User: The lone tryptophan of the target, a plasmid-related protein, sits in the largely helical site facing this nanobody.

Target: MTMEDTLLQRFGPLLSIAQLASVLHRSPDGLRISLRATNEWSQRINKARLKIGRRVYFRTSQIAKALSDESLY

Starting nanobody: EVQLVESGGGLVQPGGSLRLSCAASGFGVFFFRMSWVRQAPGKGLEWVATISGDGSHKDYVDSVKGRFTISRDNAKKSLYLQMNSLRAEDTAVYYCAAGLFFGGDGEIYFFYRGQGTLVTVSS

Here is the predicted structure of the unmutated complex.
Amino acid sequence: MTMEDTLLQRFGPLLSIAQLASVLHRSPDGLRISLRATNEWSQRINKARLKIGRRVYFRTSQIAKALSDESLY
Amino acid sequence: EVQLVESGGGLVQPGGSLRLSCAASGFGVFFFRMSWVRQAPGKGLEWVATISGDGSHKDYVDSVKGRFTISRDNAKKSLYLQMNSLRAEDTAVYYCAAGLFFGGDGEIYFFYRGQGTLVTVSS
Repeated sequence: MTMEDTLLQRFGPLLSIAQLASVLHRSPDGLRISLRATNEWSQRINKARLKIGRRVYFRTSQIAKALSDESLY
Repeated sequence: EVQLVESGGGLVQPGGSLRLSCAASGFGVFFFRMSWVRQAPGKGLEWVATISGDGSHKDYVDSVKGRFTISRDNAKKSLYLQMNSLRAEDTAVYYCAAGLFFGGDGEIYFFYRGQGTLVTVSS
């Protein structure tokens, strides 16, 4: 089972900030702070970011891609 | 292709030291919590140490606290375990593993594990 399949099965097509923070072992506020930085980590996660009204979500398939792609560096 | 390759195992006397390395490739290493798990002869897997993606949080099983140090170098995509004051009961195959938290039950789901490196502590 791929990472994408595992994450989709567990969370569905979108992750809330709280769900993503749990996956990455961060507090929701800690994740928000990290995502404001300008680095490879945040840029890769932010590619999945989706704003619906005032709420922020992350496309689960794009998170799986970000986590699976080899790190530059 | 995802790879986790452990090295640095060997035979050492009680009280001695070893440093294990794990080279990771083929995935976004810095997003993952990395861990060392070990399997003593005839026993099940025992979690030994874990380190957060950014290296800021480390934890150890009680039996190795003060003797083992986990670290990582994300630029080199490498995980390390410094093992000091080794004892016979530390004899095991040591595995490198990469995982994420799945929040419902609070457990780490390990997506990747290496083939292991043998550490033997004997007189």

How do they meet?

Model: The target's Trp41 lies against the binder's Phe30 and Phe31 in CDR1, while CDR3 reaches the target's first helix and its Val23. Numbering is sequential along each chain. Every structure and outcome here is predicted, not measured.

User: What verdict would you give the binder substitution glycine 28 to alanine?

Model: Unfavourable; predicted binding goes down. This CDR1 glycine hydrogen-bonds, backbone to backbone, with the target's Leu67 and Asp69. The variant cannot be placed reliably, perhaps because a methyl group disturbs that close approach.

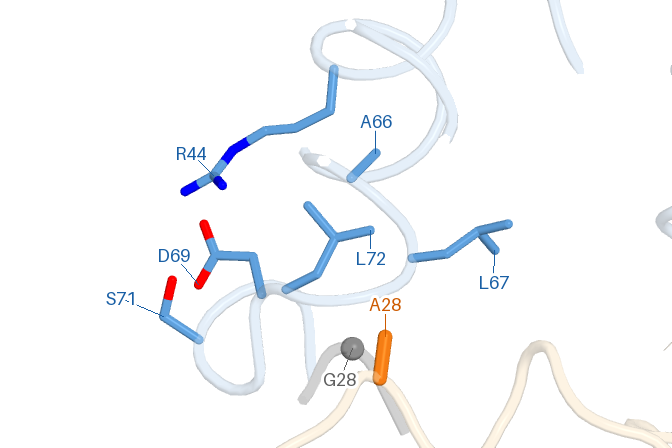
Glycine 28 to alanine near target Leu67 and Asp69, with the old residue gray, the new orange and the target blue. The close-ups each come from a single predicted structure, whose polar contacts are dashed; a bond that most other predictions lack is treated as absent in the text.

User: Should I expect leucine 100 to valine to leave binding intact, or change it?

Model: Expect a large change for the worse. This CDR3 leucine rests on the target's Val23 and Leu67. Shorter valine may not bridge them, and no dependable complex emerges.

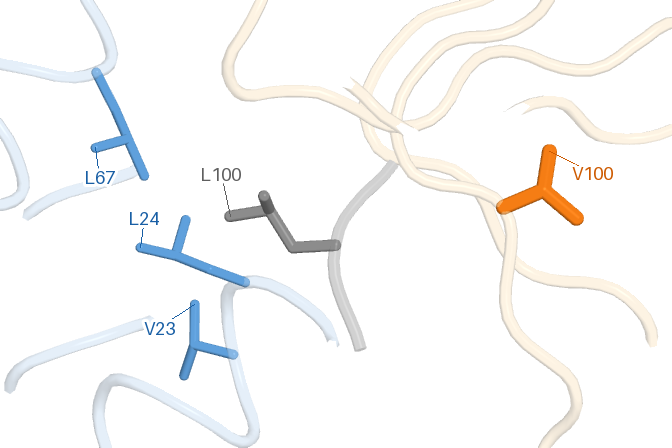
Leucine 100 to valine, overlaid on the earlier pose, near target Val23 and Leu67.

User: Would phenylalanine 31 to leucine be considered affinity-maturing?

Model: No, it sharply erodes predicted affinity. The ring nestles among the target's Trp41, Arg44, Ile45 and Leu67. Leucine probably fills that pocket poorly, though its placement is uncertain.

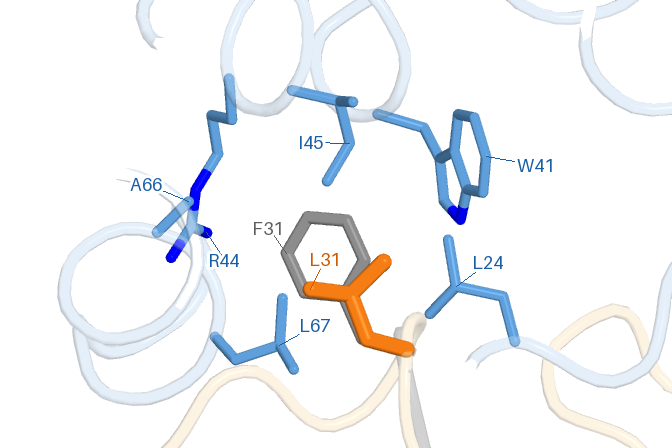
Phenylalanine 31 to leucine, overlaid on the earlier pose, near target Trp41 and Ile45.

User: Does arginine 33 to proline leave affinity intact?

Model: No, modelled affinity drops steeply. This CDR1 arginine leans on and hydrogen-bonds to the target's His25. Proline cannot donate that bond and may distort the loop; the variant's position is unresolved.

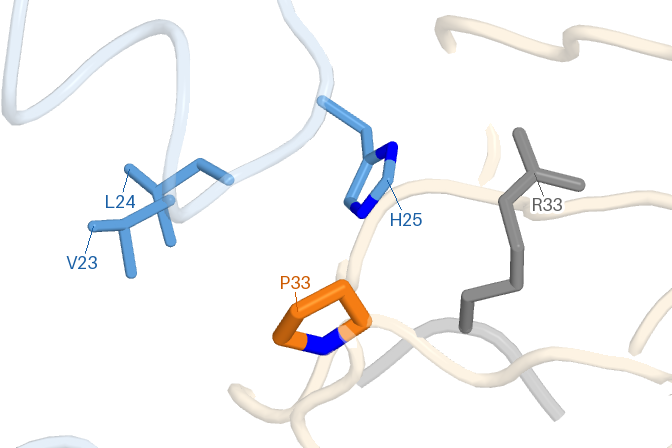
Arginine 33 to proline near target His25.

User: Does phenylalanine 27 to asparagine make a weaker binder?

Model: Yes, far weaker in the prediction, with no trustworthy arrangement. This CDR1 ring only grazes the target from Leu67 to Glu70, so contacts do not explain the loss.

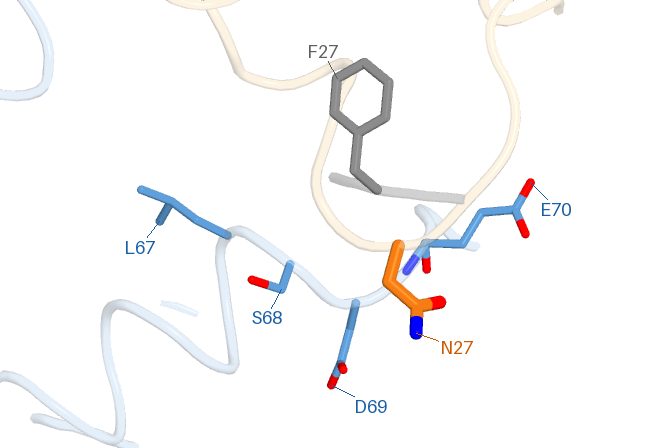
Phenylalanine 27 to asparagine, overlaid on the earlier pose, near target Leu67 to Glu70.

User: Is phenylalanine 31 to tryptophan favourable or unfavourable?

Model: Unfavourable, as computed, though less so than leucine. The fit is uncertain, but with both smaller and larger replacements losing, the pocket beside the target's Trp41 seems sized for phenylalanine.

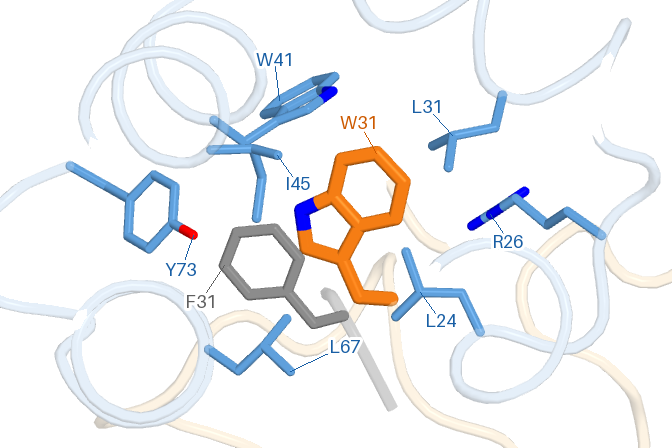
Phenylalanine 31 to tryptophan near target Trp41 and Ile45.

User: What is the verdict on phenylalanine 30 to glycine, phenylalanine 31 to leucine and phenylalanine 102 to leucine together?

Model: Very unfavourable; predicted binding plunges, with no clear docking. Besides the pocket ring, this removes a CDR1 ring from the target's Glu40, Trp41 and Ser71, and a CDR3 ring from its Thr6, Leu7 and Phe11. Leucine at 31, costly alone, could suffice.

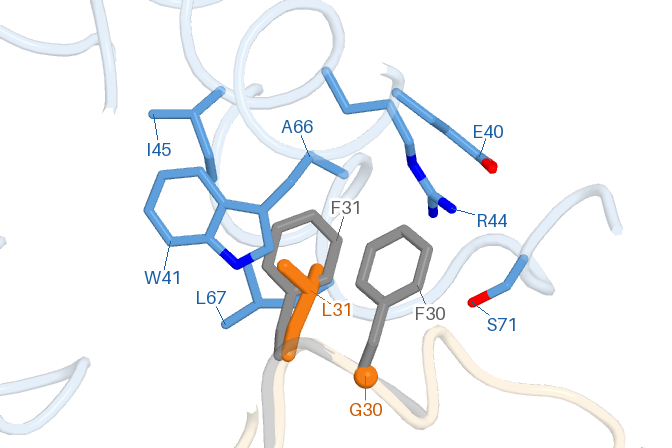
Phenylalanine 30 to glycine and phenylalanine 31 to leucine, overlaid on the earlier pose, near target Trp41.

User: Should phenylalanine 27 to glutamate, glycine 28 to serine and leucine 100 to valine change binding?

Model: Yes, much for the worse in the model, which cannot settle the complex. All three original residues border the target's Leu67. Glutamate may be repelled by the target's Asp69 and Glu70, but the valine already hurts alone.

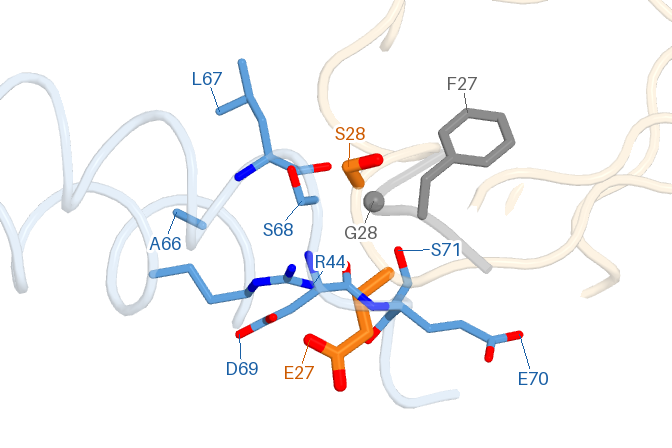
Phenylalanine 27 to glutamate and glycine 28 to serine, overlaid on the earlier pose, near target Asp69 and Glu70.

User: Would tyrosine 112 to valine mature affinity?

Model: No, it badly erodes computed affinity, leaving the pose in doubt. This CDR3 ring lies against the target's Met3. Methionine pairs well with aromatic rings, and valine probably falls short.

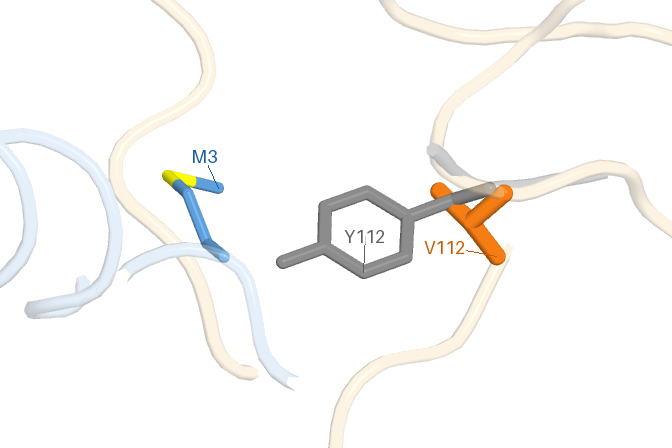
Tyrosine 112 to valine, overlaid on the earlier pose, near target Met3.

User: Does affinity survive glycine 28 to proline, phenylalanine 101 to glutamate and tyrosine 112 to phenylalanine?

Model: No, predicted affinity drops greatly, without a reliable structure. The binder's Phe101, in CDR3, bonds through its backbone to the target's Val23 and covers its His25. That ring goes, along with the backbone NH at 28 and the hydroxyl at 112, so blame cannot be assigned.

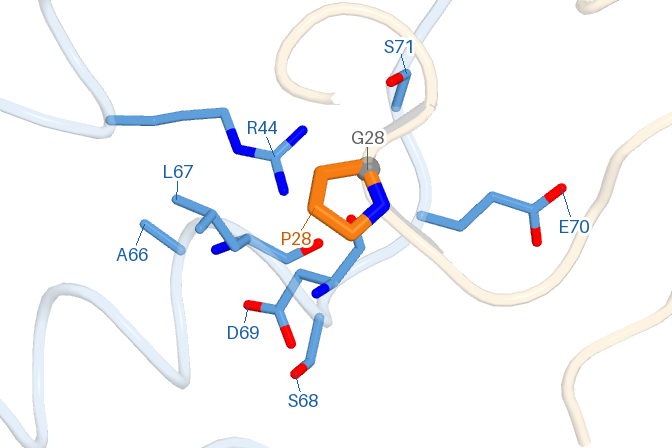
Glycine 28 to proline, overlaid on the earlier pose, near target Leu67 and Asp69.

User: Does phenylalanine 27 to tyrosine weaken the binder?

Model: Yes, it is predicted to be far weaker, its placement unclear. The ring's glancing contacts again offer no explanation; phenylalanine may instead support the shape of CDR1. The starting sequence remains the best design so far.

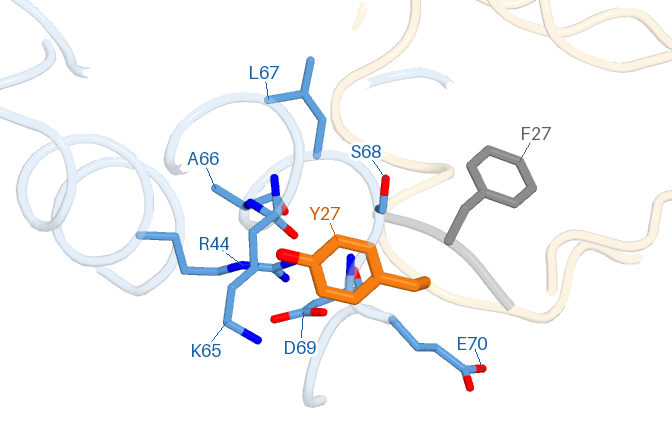
Phenylalanine 27 to tyrosine, overlaid on the earlier pose, near target Ser68 and Asp69.

User: State whether combining arginine 33 to threonine, phenylalanine 101 to tyrosine and glycine 103 to serine is favourable or unfavourable.

Model: Favourable in the prediction, making this the best design so far. The binder's Thr33 keeps a hydrogen bond to the target's His25 without arginine's packing, and its Tyr101 preserves phenylalanine's contacts. In CDR3, where glycine merely brushes the target's Arg10 and Ser22, serine hydrogen-bonds to Ser22.

Packing also appears between binder Ser52 and target His25, binder Asp54 and target Arg26, and binder Phe102 and target Val23. Small hydroxyl groups may suit this polar edge, but no substitution is isolated. All three carry forward.

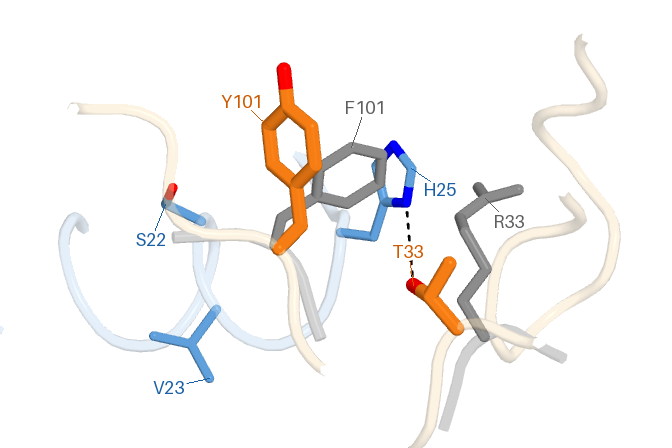
Arginine 33 to threonine and phenylalanine 101 to tyrosine near target Ser22, Val23 and His25.

User: What verdict goes to phenylalanine 31 to leucine, histidine 57 to arginine and tyrosine 109 to leucine?

Model: Strongly unfavourable; modelled binding falls and the pose becomes unreliable. The CDR2 histidine hardly reaches the target's His25, while the CDR3 tyrosine rests on its Thr6. Losing the pocket ring at 31 may again be enough.

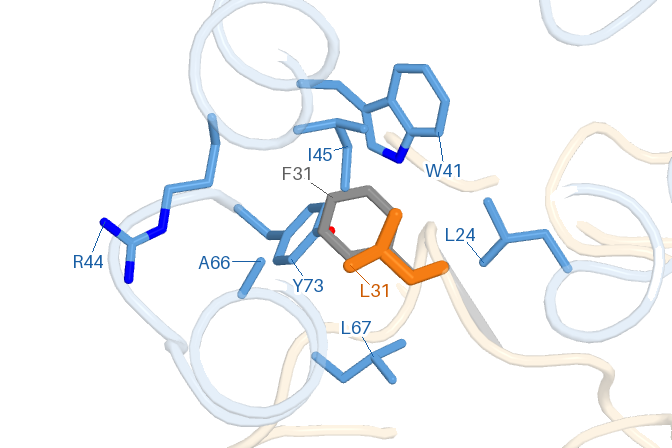
Phenylalanine 31 to leucine near target Trp41 and Leu67.

User: Should I expect phenylalanine 102 to isoleucine to leave binding intact, or change it?

Model: Expect a change for the better, and it carries forward. Isoleucine retains packing with the target's Thr6, Leu7, Phe11 and Val23, and trades packing against its Arg10 for a backbone hydrogen bond. A compact, branched hydrophobe may sit better between these helices.

Binder Phe30 gains target Tyr73, and binder Tyr101 now packs against target Val23. In exchange, binder Phe31 leaves target Leu24, binder Thr33 loses its hydrogen bond, and binder Ser103 loses its backbone bond to target Ser22.

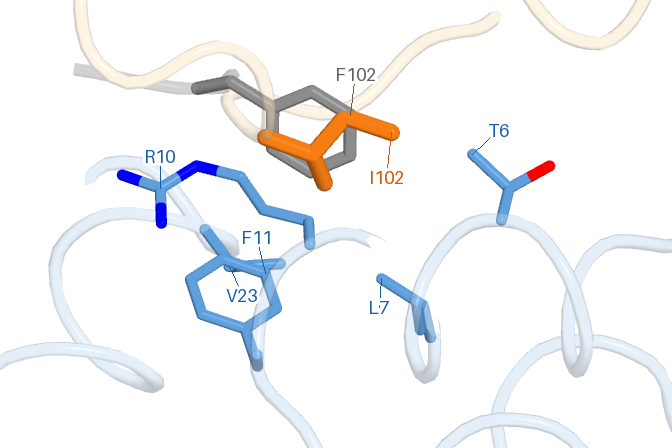
Phenylalanine 102 to isoleucine near target Leu7, Arg10 and Phe11.

User: Would phenylalanine 30 to tryptophan, tyrosine 101 to lysine and isoleucine 102 to glutamine mature affinity?

Model: No, this round severely erodes predicted affinity and yields no convincing complex. It adds bulk beside the target's Trp41, charge beside its His25 and polarity against its Leu7 and Phe11. Any could be responsible.

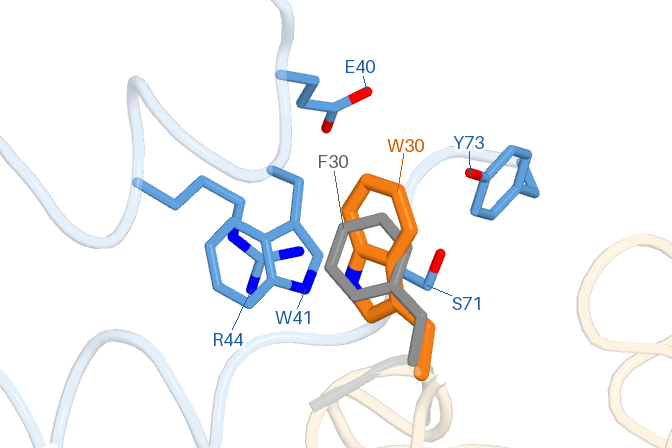
Phenylalanine 30 to tryptophan near target Glu40, Trp41 and Tyr73.

User: Do glycine 28 to alanine, threonine 33 to proline and glycine 55 to serine leave affinity intact?

Model: No, computed affinity drops heavily. Alanine touches the target's Leu67, Leu72 and Tyr73 but loses the backbone bond to its Asp69. Proline meets the target's Leu24, whereas threonine skims its His25; position 55, in CDR2, makes no lasting contact either way. The binder's framework Lys77 loses its bonds to target Glu70 and Ser71, and binder Phe30 leaves target Glu40. Alanine, harmful alone, may displace the target's tail.

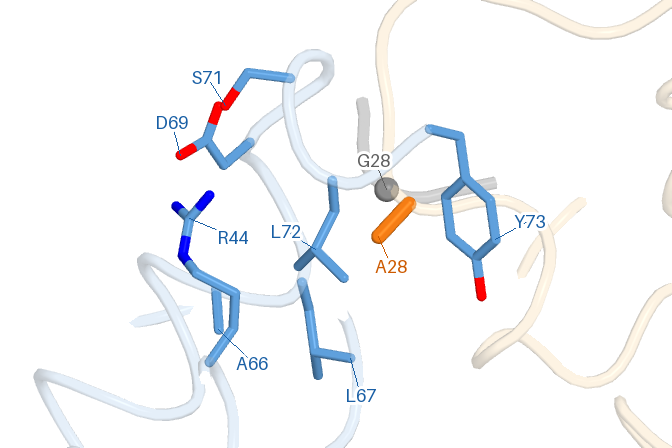
Glycine 28 to alanine near target Leu67, Leu72 and Tyr73.

User: Do tyrosine 109 to phenylalanine, phenylalanine 111 to tyrosine and tyrosine 112 to tryptophan weaken the binder?

Model: Yes, expected binding is far weaker, with no secure placement. The original CDR3 rings cover the target's Met3 and Thr6. Being aromatic is apparently not enough, though the individual effects are unknown.

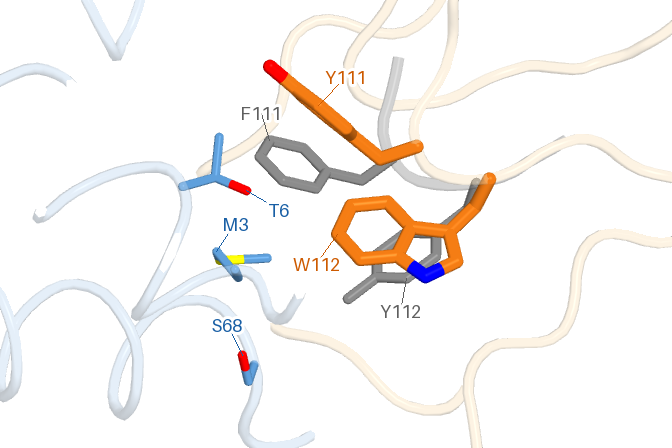
Phenylalanine 111 to tyrosine and tyrosine 112 to tryptophan, overlaid on the earlier pose, near target Met3 and Thr6.

User: Which design is best overall?

Model: The one carrying arginine 33 to threonine, phenylalanine 101 to tyrosine, phenylalanine 102 to isoleucine and glycine 103 to serine. It is predicted to bind far better than the start, with moderate confidence in its interface.

Final nanobody: EVQLVESGGGLVQPGGSLRLSCAASGFGVFFFTMSWVRQAPGKGLEWVATISGDGSHKDYVDSVKGRFTISRDNAKKSLYLQMNSLRAEDTAVYYCAAGLYISGDGEIYFFYRGQGTLVTVSS

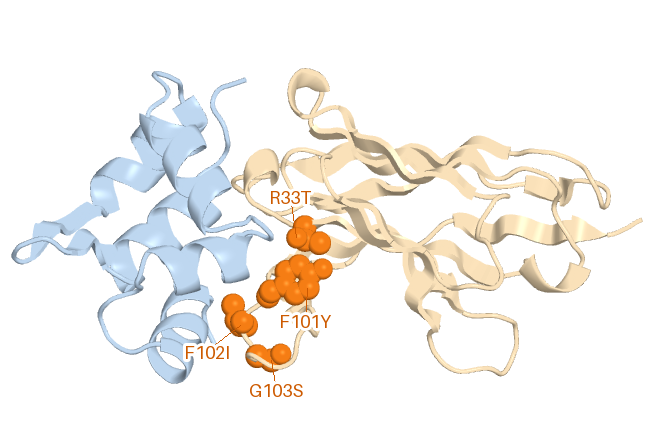
The final complex, with the target pale blue, the binder pale orange and the substituted side chains as orange spheres.

User: What does this target want from a binder?

Model: The predictions favor a closely fitted hydrophobic core. On the binder, that means Phe30 and Phe31 at the target's tryptophan, Phe32 and Leu100 against target Leu67, and Ile102, Tyr109, Phe111 and Tyr112 along the target's first helix.

Around it, they favor backbone pairing through binder Gly28 and Tyr101, and salt bridges from binder Asp54 and Lys77 to target Arg26 and Glu70, respectively. The binder's Thr33, Tyr101 and Ser103 are supported only as a set. In the binder, they argue against replacing Phe27, adding a side chain at 28, resizing Phe31, putting proline at 33, or shortening Leu100 or Tyr112.